A phenylalanine on a loop marked the binding site of this target, a PTS EIIA type-2 domain-containing protein from Bacillota. The site also included a loop bearing methionine and cysteine, several nonpolar helical residues, and charged groups of both signs.

Target sequence: MDTSLIFLDVDFASKDELFETMSGWLFEHGYVNDTYQGALARRERQFPTGLKIPGHQLAIPHTDSECIERPGLVFVRPRKPLVFQEMCSGDLVDAEMIFILLVKNKSDQMPLLSGLMSRFNDRALMDRLSSEKNPEVIAELLKSCVKGDAVCLS

Starting sequence of the 64-residue minibinder: QPIKDMTEFQLENLLGDVDDNILVAKWKISVAKQYAKSPARDERLLRHYQNKAAEIIRLLRAMQ

The predicted pose of the binder on its target:
Amino acid sequence: MDTSLIFLDVDFASKDELFETMSGWLFEHGYVNDTYQGALARRERQFPTGLKIPGHQLAIPHTDSECIERPGLVFVRPRKPLVFQEMCSGDLVDAEMIFILLVKNKSDQMPLLSGLMSRFNDRALMDRLSSEKNPEVIAELLKSCVKGDAVCLS
Amino acid sequence: QPIKDMTEFQLENLLGDVDDNILVAKWKISVAKQYAKSPARDERLLRHYQNKAAEIIRLLRAMQ
Repeated sequence: MDTSLIFLDVDFASKDELFETMSGWLFEHGYVNDTYQGALARRERQFPTGLKIPGHQLAIPHTDSECIERPGLVFVRPRKPLVFQEMCSGDLVDAEMIFILLVKNKSDQMPLLSGLMSRFNDRALMDRLSSEKNPEVIAELLKSCVKGDAVCLS
Repeated sequence: QPIKDMTEFQLENLLGDVDDNILVAKWKISVAKQYAKSPARDERLLRHYQNKAAEIIRLLRAMQ
């Protein structure tokens, strides 16, 4: 995992501000093309990605692989939770952690999502991700989240 | 946009999005059972998305 994709204790007023700021950063650093921000926002409206897991609430925003130039997993832990809607149900979620999925090959999406979902049940892991302050440690924890599904993220 | 008016490309993308929700609904059912909570709402949501996926698949096959 690349520690440059880890954003801790950041301030955003809303998920829309998060999407705008992160899309700009990802575009400038060659991760996404210029259609990404619109596609991400549209996809989140149509298929919300908020999740309530044991002890935590989070979101996993992602969009069409056509927008992605470099694969990656972006970890954002804002200082204040951001309101999302829950995946499937649409209920309100106060996301304390946001995992932006950059899936370049569409065939990698389901394995990545499956691997993340299996790790979201690990309370000790998620408690560490919620409180850890060292980006290098967070990078190692996130690396463990994808190992079990043999998903190649570069 | 009505599903019947979607292109093959649009339907394939929609199916991918629906499949994500199927995966998560199954995961929620597993979590509910693990914590001795009723999975009934999640089971209804799972059925809803499975039915939607089946409709998309039928449309995609009709285009071939």

Nothing was measured: all structures and outcomes described here were computed predictions.

The binder's first helix supplied most of the starting interface. Its Leu14, Asp17 and Val18 gathered around target Phe47, Asn21 and Val24 met target Met87 and Cys88, and Leu23 and Trp27 lay along the target's helical stretch from Met110 to Asn121. The second helix added contacts through Arg41, Leu45 and Tyr49. Each round made one or more replacements in the best binder so far, called the reference, and compared the result with it.

Round 1 introduced Val18Met, which underperformed the starting design in silico. Both side chains rested against target Phe47, so the longer, more flexible methionine found no new partner, while binder Asn21 lost its hydrogen bond to the backbone of target Cys88. Valine was retained.

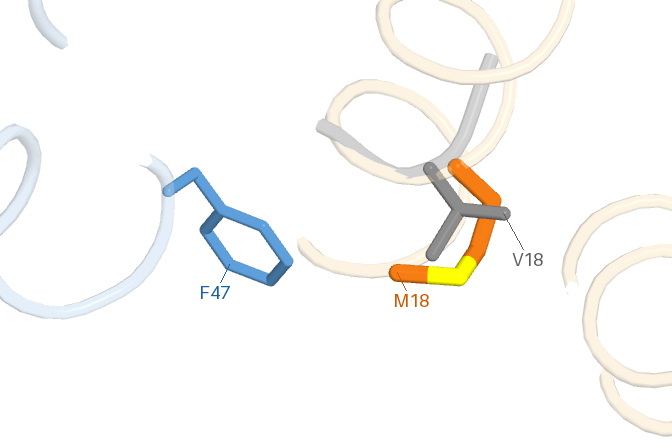
Val18Met beside target Phe47, with the old side chain in gray, the new one in orange and the target in blue. In every panel, a dashed line is a polar contact in that particular model; the text follows the consensus of the predictions, so the two can differ.

With Lys28Tyr in round 2, predicted binding was much weaker. The lysine, on the first helix, had formed a salt bridge with target Glu86 and a hydrogen bond to the backbone of target Met87. Tyrosine could not be placed reliably, so its contacts were uncertain, but removal of the positive charge was a plausible cause. Lysine stayed.

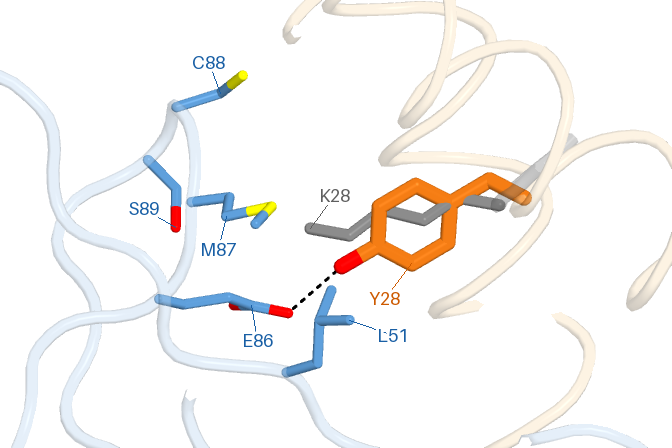
Lys28Tyr with target Leu51, Glu86, Met87, Cys88 and Ser89.

Round 3 tested Leu14Phe/Arg41Gly, and the pair underperformed by a wide margin in silico. Phenylalanine touched target Phe47, as leucine had, whereas glycine gave up the salt bridge from the second helix to target Asp91. Packing also lapsed between binder Asn21 and target Met87, and between binder Leu45 and target Ser89. The lost charge and glycine's tendency to loosen helices may have mattered, but neither replacement was tested alone. Both were discarded.

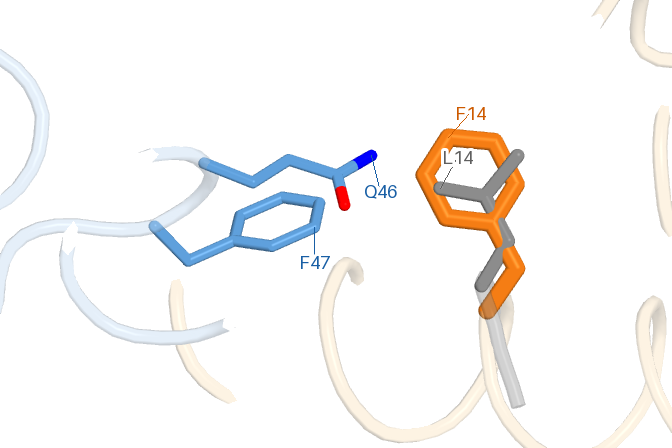
Leu14Phe near target Gln46 and Phe47.

Asn21Phe, in round 4, gave stronger predicted binding. Asparagine had lain against target Met87 and Cys88 and formed a hydrogen bond to the latter's backbone. Phenylalanine surrendered that bond, kept both neighbors and also reached target Phe47. Spanning nonpolar residues from two loops apparently outweighed the polar contact, and this variant became the reference.

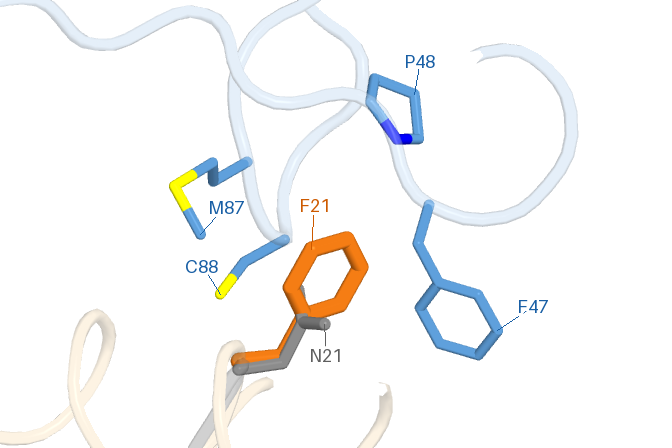
Asn21Phe among target Phe47, Pro48, Met87 and Cys88.

In round 5, Asp17Ala/Leu45Phe outperformed the new reference in silico. Alanine remained against target Phe47 but lacked the aspartate's salt bridge to target Arg43. On the second helix, phenylalanine took over leucine's contacts with target Cys88 and Ser89. Elsewhere, binder Asn13 and Trp27 reached target Asp64 and Phe120, respectively, and binder Val24 left target Cys88. Alanine's preference for helices or the ring's broader surface could have helped, although their contributions could not be separated. Both replacements were carried forward.

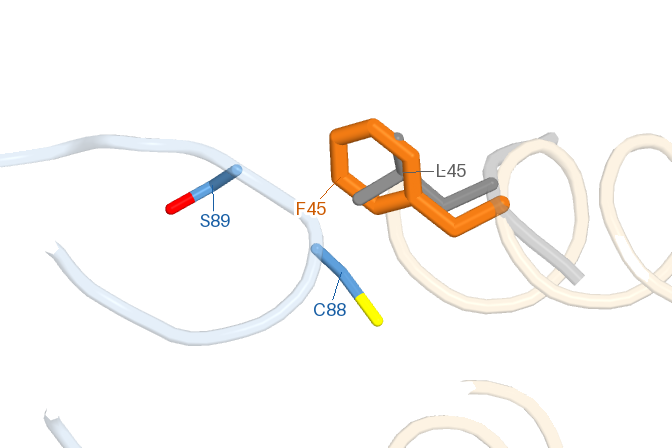
Leu45Phe alongside target Cys88 and Ser89.

Round 6 brought Gly16Ser/Tyr35Asn and left predicted binding about the same. Glycine had only grazed target Arg43 and Gln109, and serine made a hydrogen bond to the latter. Farther along the first helix, asparagine lost the tyrosine's contact with target Pro54, and binder Trp27 parted from target Phe120. A gain may have offset a loss, or neither may have mattered much. The pair was not adopted.

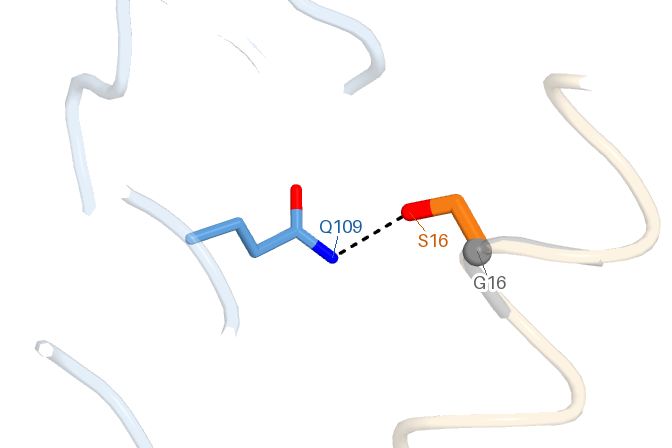
Gly16Ser next to target Gln109.

Asn13Lys, in round 7, performed on a par with the reference in silico. The asparagine, early in the first helix, had touched target Asp64 and formed a hydrogen bond with target Lys106. Lysine exchanged that bond for a salt bridge to the same aspartate. The trade of one polar interaction for another appeared even, and asparagine remained.

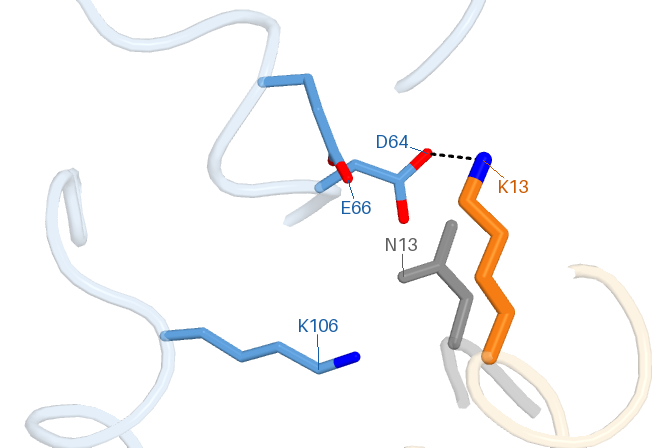
Asn13Lys with target Asp64, Glu66 and Lys106.

Round 8 tried Lys28Gln, and predicted binding weakened. In place of lysine's packing and salt bridge with target Glu86, glutamine made only glancing contact with that residue and target Leu51. The backbone of binder Glu12 gained a hydrogen bond to target Lys106, while binder Trp27 lost target Phe120. A long, polar but neutral side chain seemed a poor substitute for a charged one, and it was rejected.

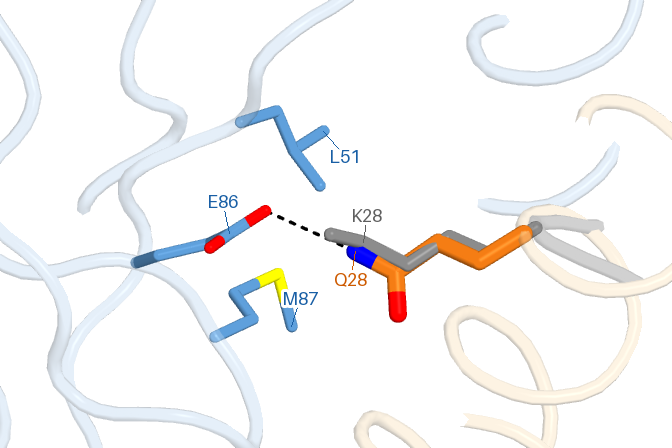
Lys28Gln near target Leu51, Glu86 and Met87.

The Asp20Asn variant of round 9 underperformed in silico. From the middle of the first helix, aspartate had made a salt bridge to target Arg43 and hydrogen bonds to target His62 and Gln109, while resting on target Leu113. Asparagine kept only the histidine and leucine contacts. Because the two side chains are nearly alike in shape, the result pointed to the carboxylate's charge and its ability to accept hydrogen bonds. Aspartate was kept.

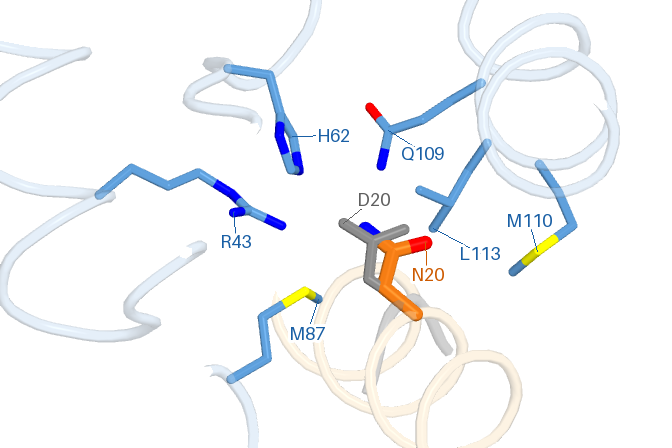
Asp20Asn amid target Arg43, His62, Gln109, Leu113 and their neighbors.

Ala17Leu followed in round 10, with far weaker predicted binding. Leucine touched target Arg43 as well as Phe47. Binder Trp27 gained a hydrogen bond to target Asn121 but lost target Leu51, and binder Asn13 no longer lay against target Asp64. The branched nonpolar group may have crowded the arginine that paired with binder Asp20, which would make the added contact a liability. Alanine stayed.

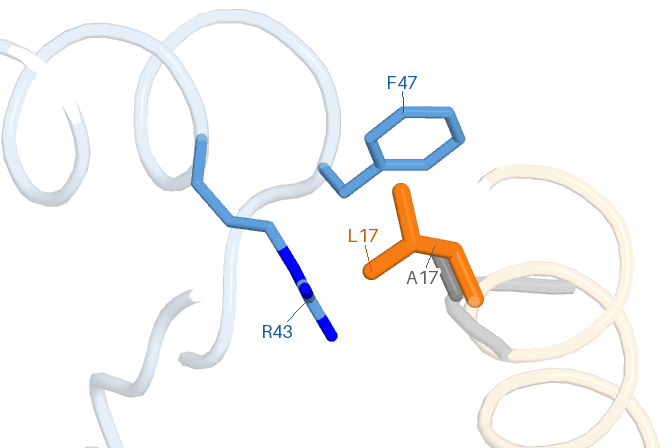
Ala17Leu beside target Arg43 and Phe47.

In round 11, Phe21Leu roughly matched the reference in silico. Leucine preserved the contacts with target Phe47, Met87 and Cys88, although binder Trp27 drew away from target Leu51 and Phe120. An aromatic ring thus seemed dispensable for bridging the two loops, but leucine offered no advantage and was not taken up.

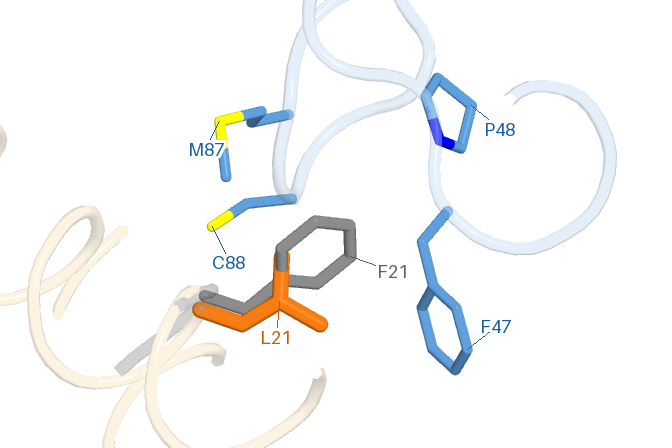
Phe21Leu with target Phe47, Pro48, Met87 and Cys88.

Round 12 examined Lys28Asn, which underperformed severely in silico. The short amide lost the salt bridge to target Glu86 and found no stable partner, while target Leu51 passed from binder Trp27 to binder Val24. Taken with the tyrosine and glutamine results, this suggested that the position needed both reach and positive charge. Lysine was again retained.

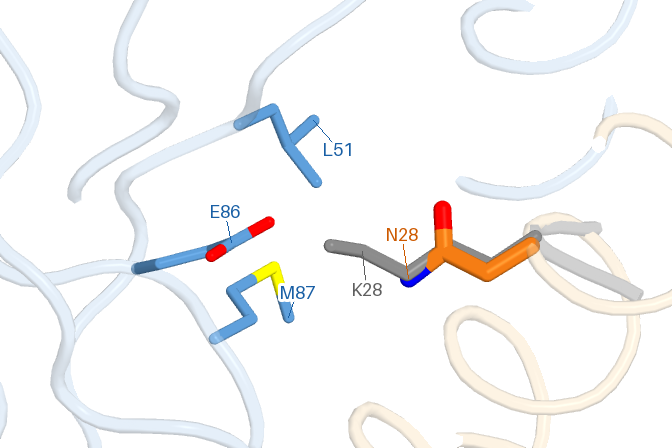
Lys28Asn and target Leu51, Glu86 and Met87.

After Ala17Ser in round 13, predicted binding was essentially unchanged. Serine maintained the contact with target Phe47 and added a hydrogen bond to target Arg43, without evident benefit. Since serine was tolerated where leucine was not, small size probably counted for more here than bonding to the arginine. The reference kept its alanine.

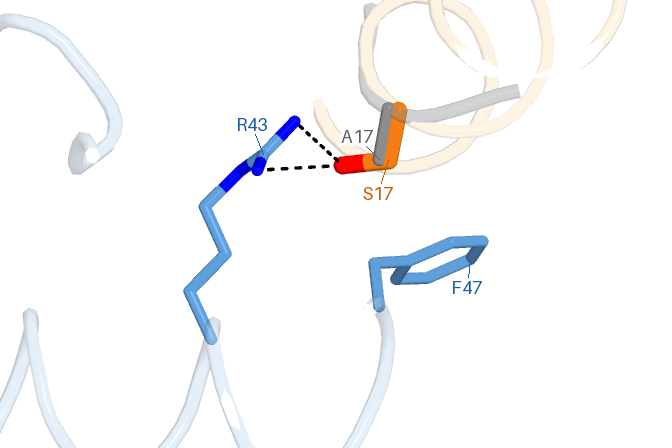
Ala17Ser near target Arg43 and Phe47.

Phe21Tyr, the replacement in round 14, outperformed the reference in silico. The ring still lay against target Phe47, Met87 and Cys88, and the side chain now formed a hydrogen bond to the backbone of target Pro48. As the hydroxyl was the only chemical difference, that bond was the likely source of the gain, adding a polar anchor at no cost in packing. The tyrosine variant became the reference.

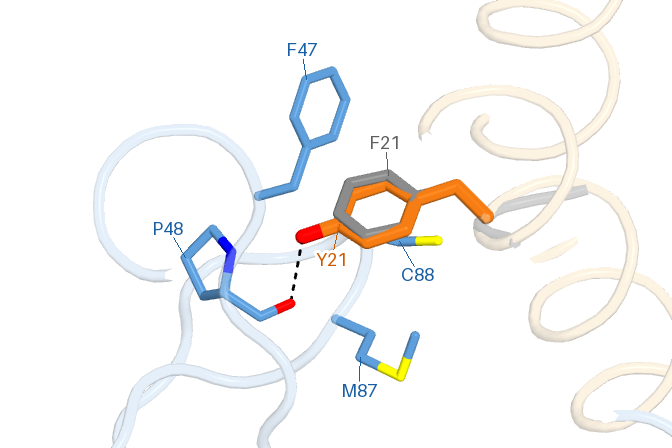
Phe21Tyr among target Phe47, Pro48, Met87 and Cys88.

Round 15 introduced Ala25Met, with no appreciable effect on predicted binding. Methionine settled against target Cys88, which alanine had scarcely reached. New contacts joined binder Leu23, Lys28 and Gln34 to target Met117, Leu51 and Asn121, respectively. However, the lysine lost its packing against target Glu86 and its hydrogen bond to the backbone of target Met87. These shifts may have cancelled out, and the replacement was set aside.

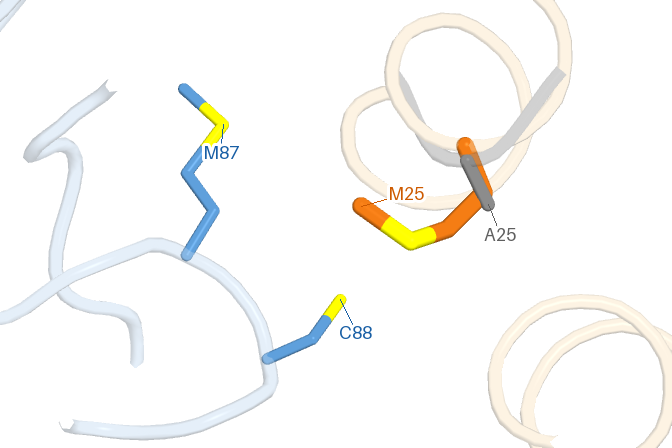
Ala25Met beside target Met87 and Cys88.

In round 16, Asp19Asn came out about level with the reference in silico. Either side chain merely brushed target Met110. The same chemical change had been costly at neighboring binder position 20, suggesting that the value of a carboxylate depended on its having partners across the interface. The reference was unchanged.

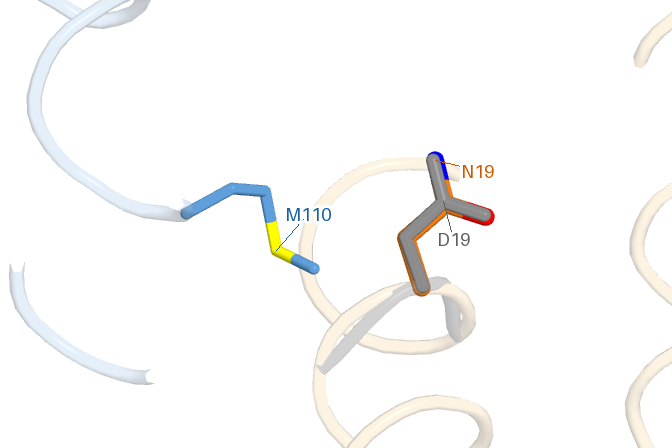
Asp19Asn next to target Met110.

Leu23Asn made predicted binding weaker in round 17. Leucine had covered Met110, Leu113 and Ser114 on a target helix, whereas asparagine reached only the methionine. Binder Lys28 also lost its hydrogen bond to the backbone of target Met87. A smaller, polar group appeared ill suited to this largely nonpolar patch, and leucine was kept.

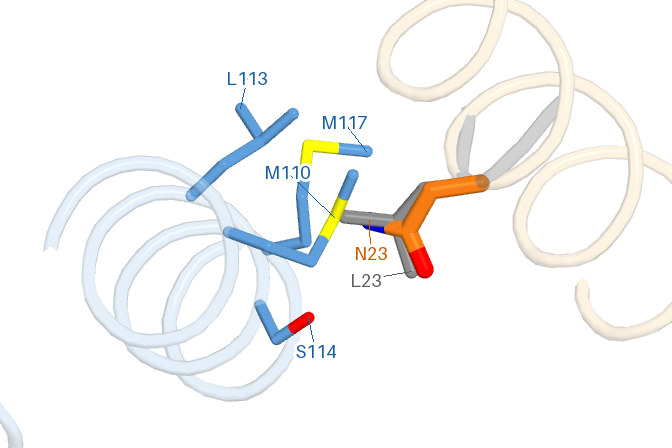
Leu23Asn with target Met110, Leu113, Ser114 and Met117.

Round 18 tested Tyr21His/Leu23Lys, a combination that greatly underperformed in silico. Histidine retained the tyrosine's packing partners but not its hydrogen bond to target Pro48. Lysine covered the same patch as leucine and added a hydrogen bond to target Ser114. Binder Val18 lost target Phe47, and binder Trp27 exchanged packing against target Leu51 for a hydrogen bond to target Asn121. Burying more polar groups on nonpolar surfaces probably carried a penalty, though neither replacement could be singled out. Neither was kept.

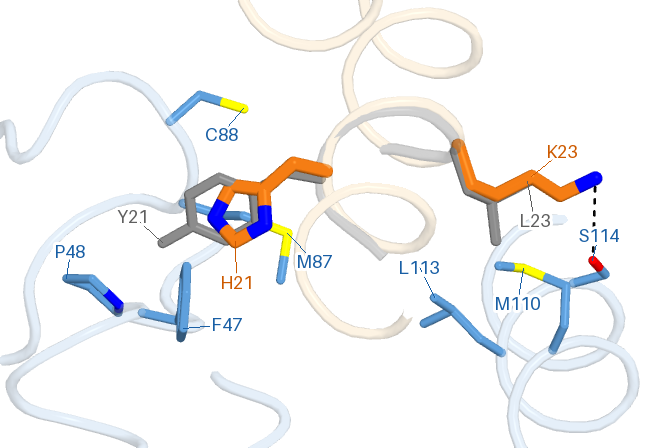
Tyr21His/Leu23Lys with target Phe47, Pro48, Met87, Cys88, Met110, Leu113 and Ser114.

With Tyr21Met/Tyr49Leu in round 19, predicted binding was far weaker. Methionine held on to target Met87 and Cys88 but lost target Phe47 and Pro48, and leucine on the second helix failed to maintain the tyrosine's contact with target Cys88. Binder Asp19, Leu23 and Val24 gained packing contacts, while binder Asn13, Val18 and Trp27 lost some. A looser hold on both target loops was a reasonable explanation, but each replacement's share was unknown. Both tyrosines stayed.

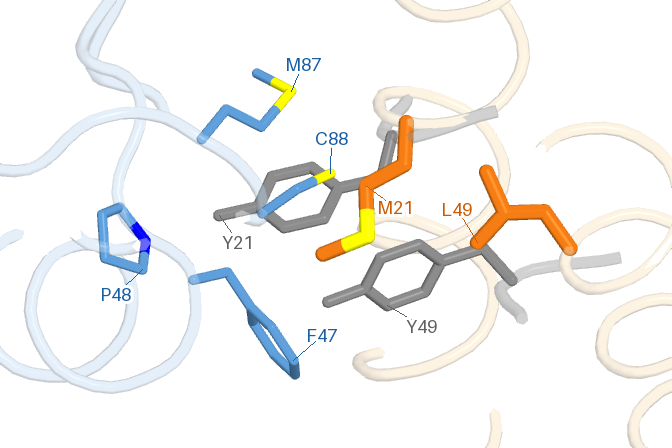
Tyr21Met/Tyr49Leu near target Phe47, Pro48, Met87 and Cys88.

The best design overall was the reference established in round 14, which carried Asp17Ala/Asn21Tyr/Leu45Phe relative to the start. It far outperformed the starting design in silico, and its interface was predicted with confidence.

Final sequence: QPIKDMTEFQLENLLGAVDDYILVAKWKISVAKQYAKSPARDERFLRHYQNKAAEIIRLLRAMQ

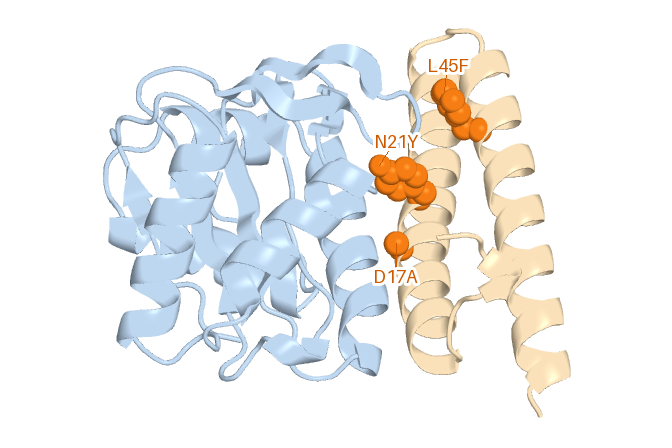
The final complex, with the target in pale blue, the binder in pale orange and the side chains of Asp17Ala/Asn21Tyr/Leu45Phe as orange spheres.

For this target, the predictions favored a helix with a nonpolar face secured by well-placed charges. Binder position 21 did best with tyrosine, which bridged target Phe47, Met87 and Cys88 and bonded to the backbone of target Pro48. Binder position 20 called for a carboxylate facing target Arg43, His62 and Gln109, position 28 for a long, positive side chain facing target Glu86, and position 23 for a nonpolar residue such as leucine. A small alanine or serine suited position 17. The favored design also placed aromatic rings at positions 45 and 49 against target Cys88 and paired its Arg41 with target Asp91, although none of these was tested alone. Binder Val24 and Trp27 packed around target Met117 but were never varied.

The predictions argued against neutralizing binder position 20 or 28, putting a larger nonpolar residue at 17 or 18, and making position 23 polar. Extra hydrogen bonds or salt bridges did not by themselves strengthen predicted binding, and the added bond that did appear to help came from a side chain already well packed against the target.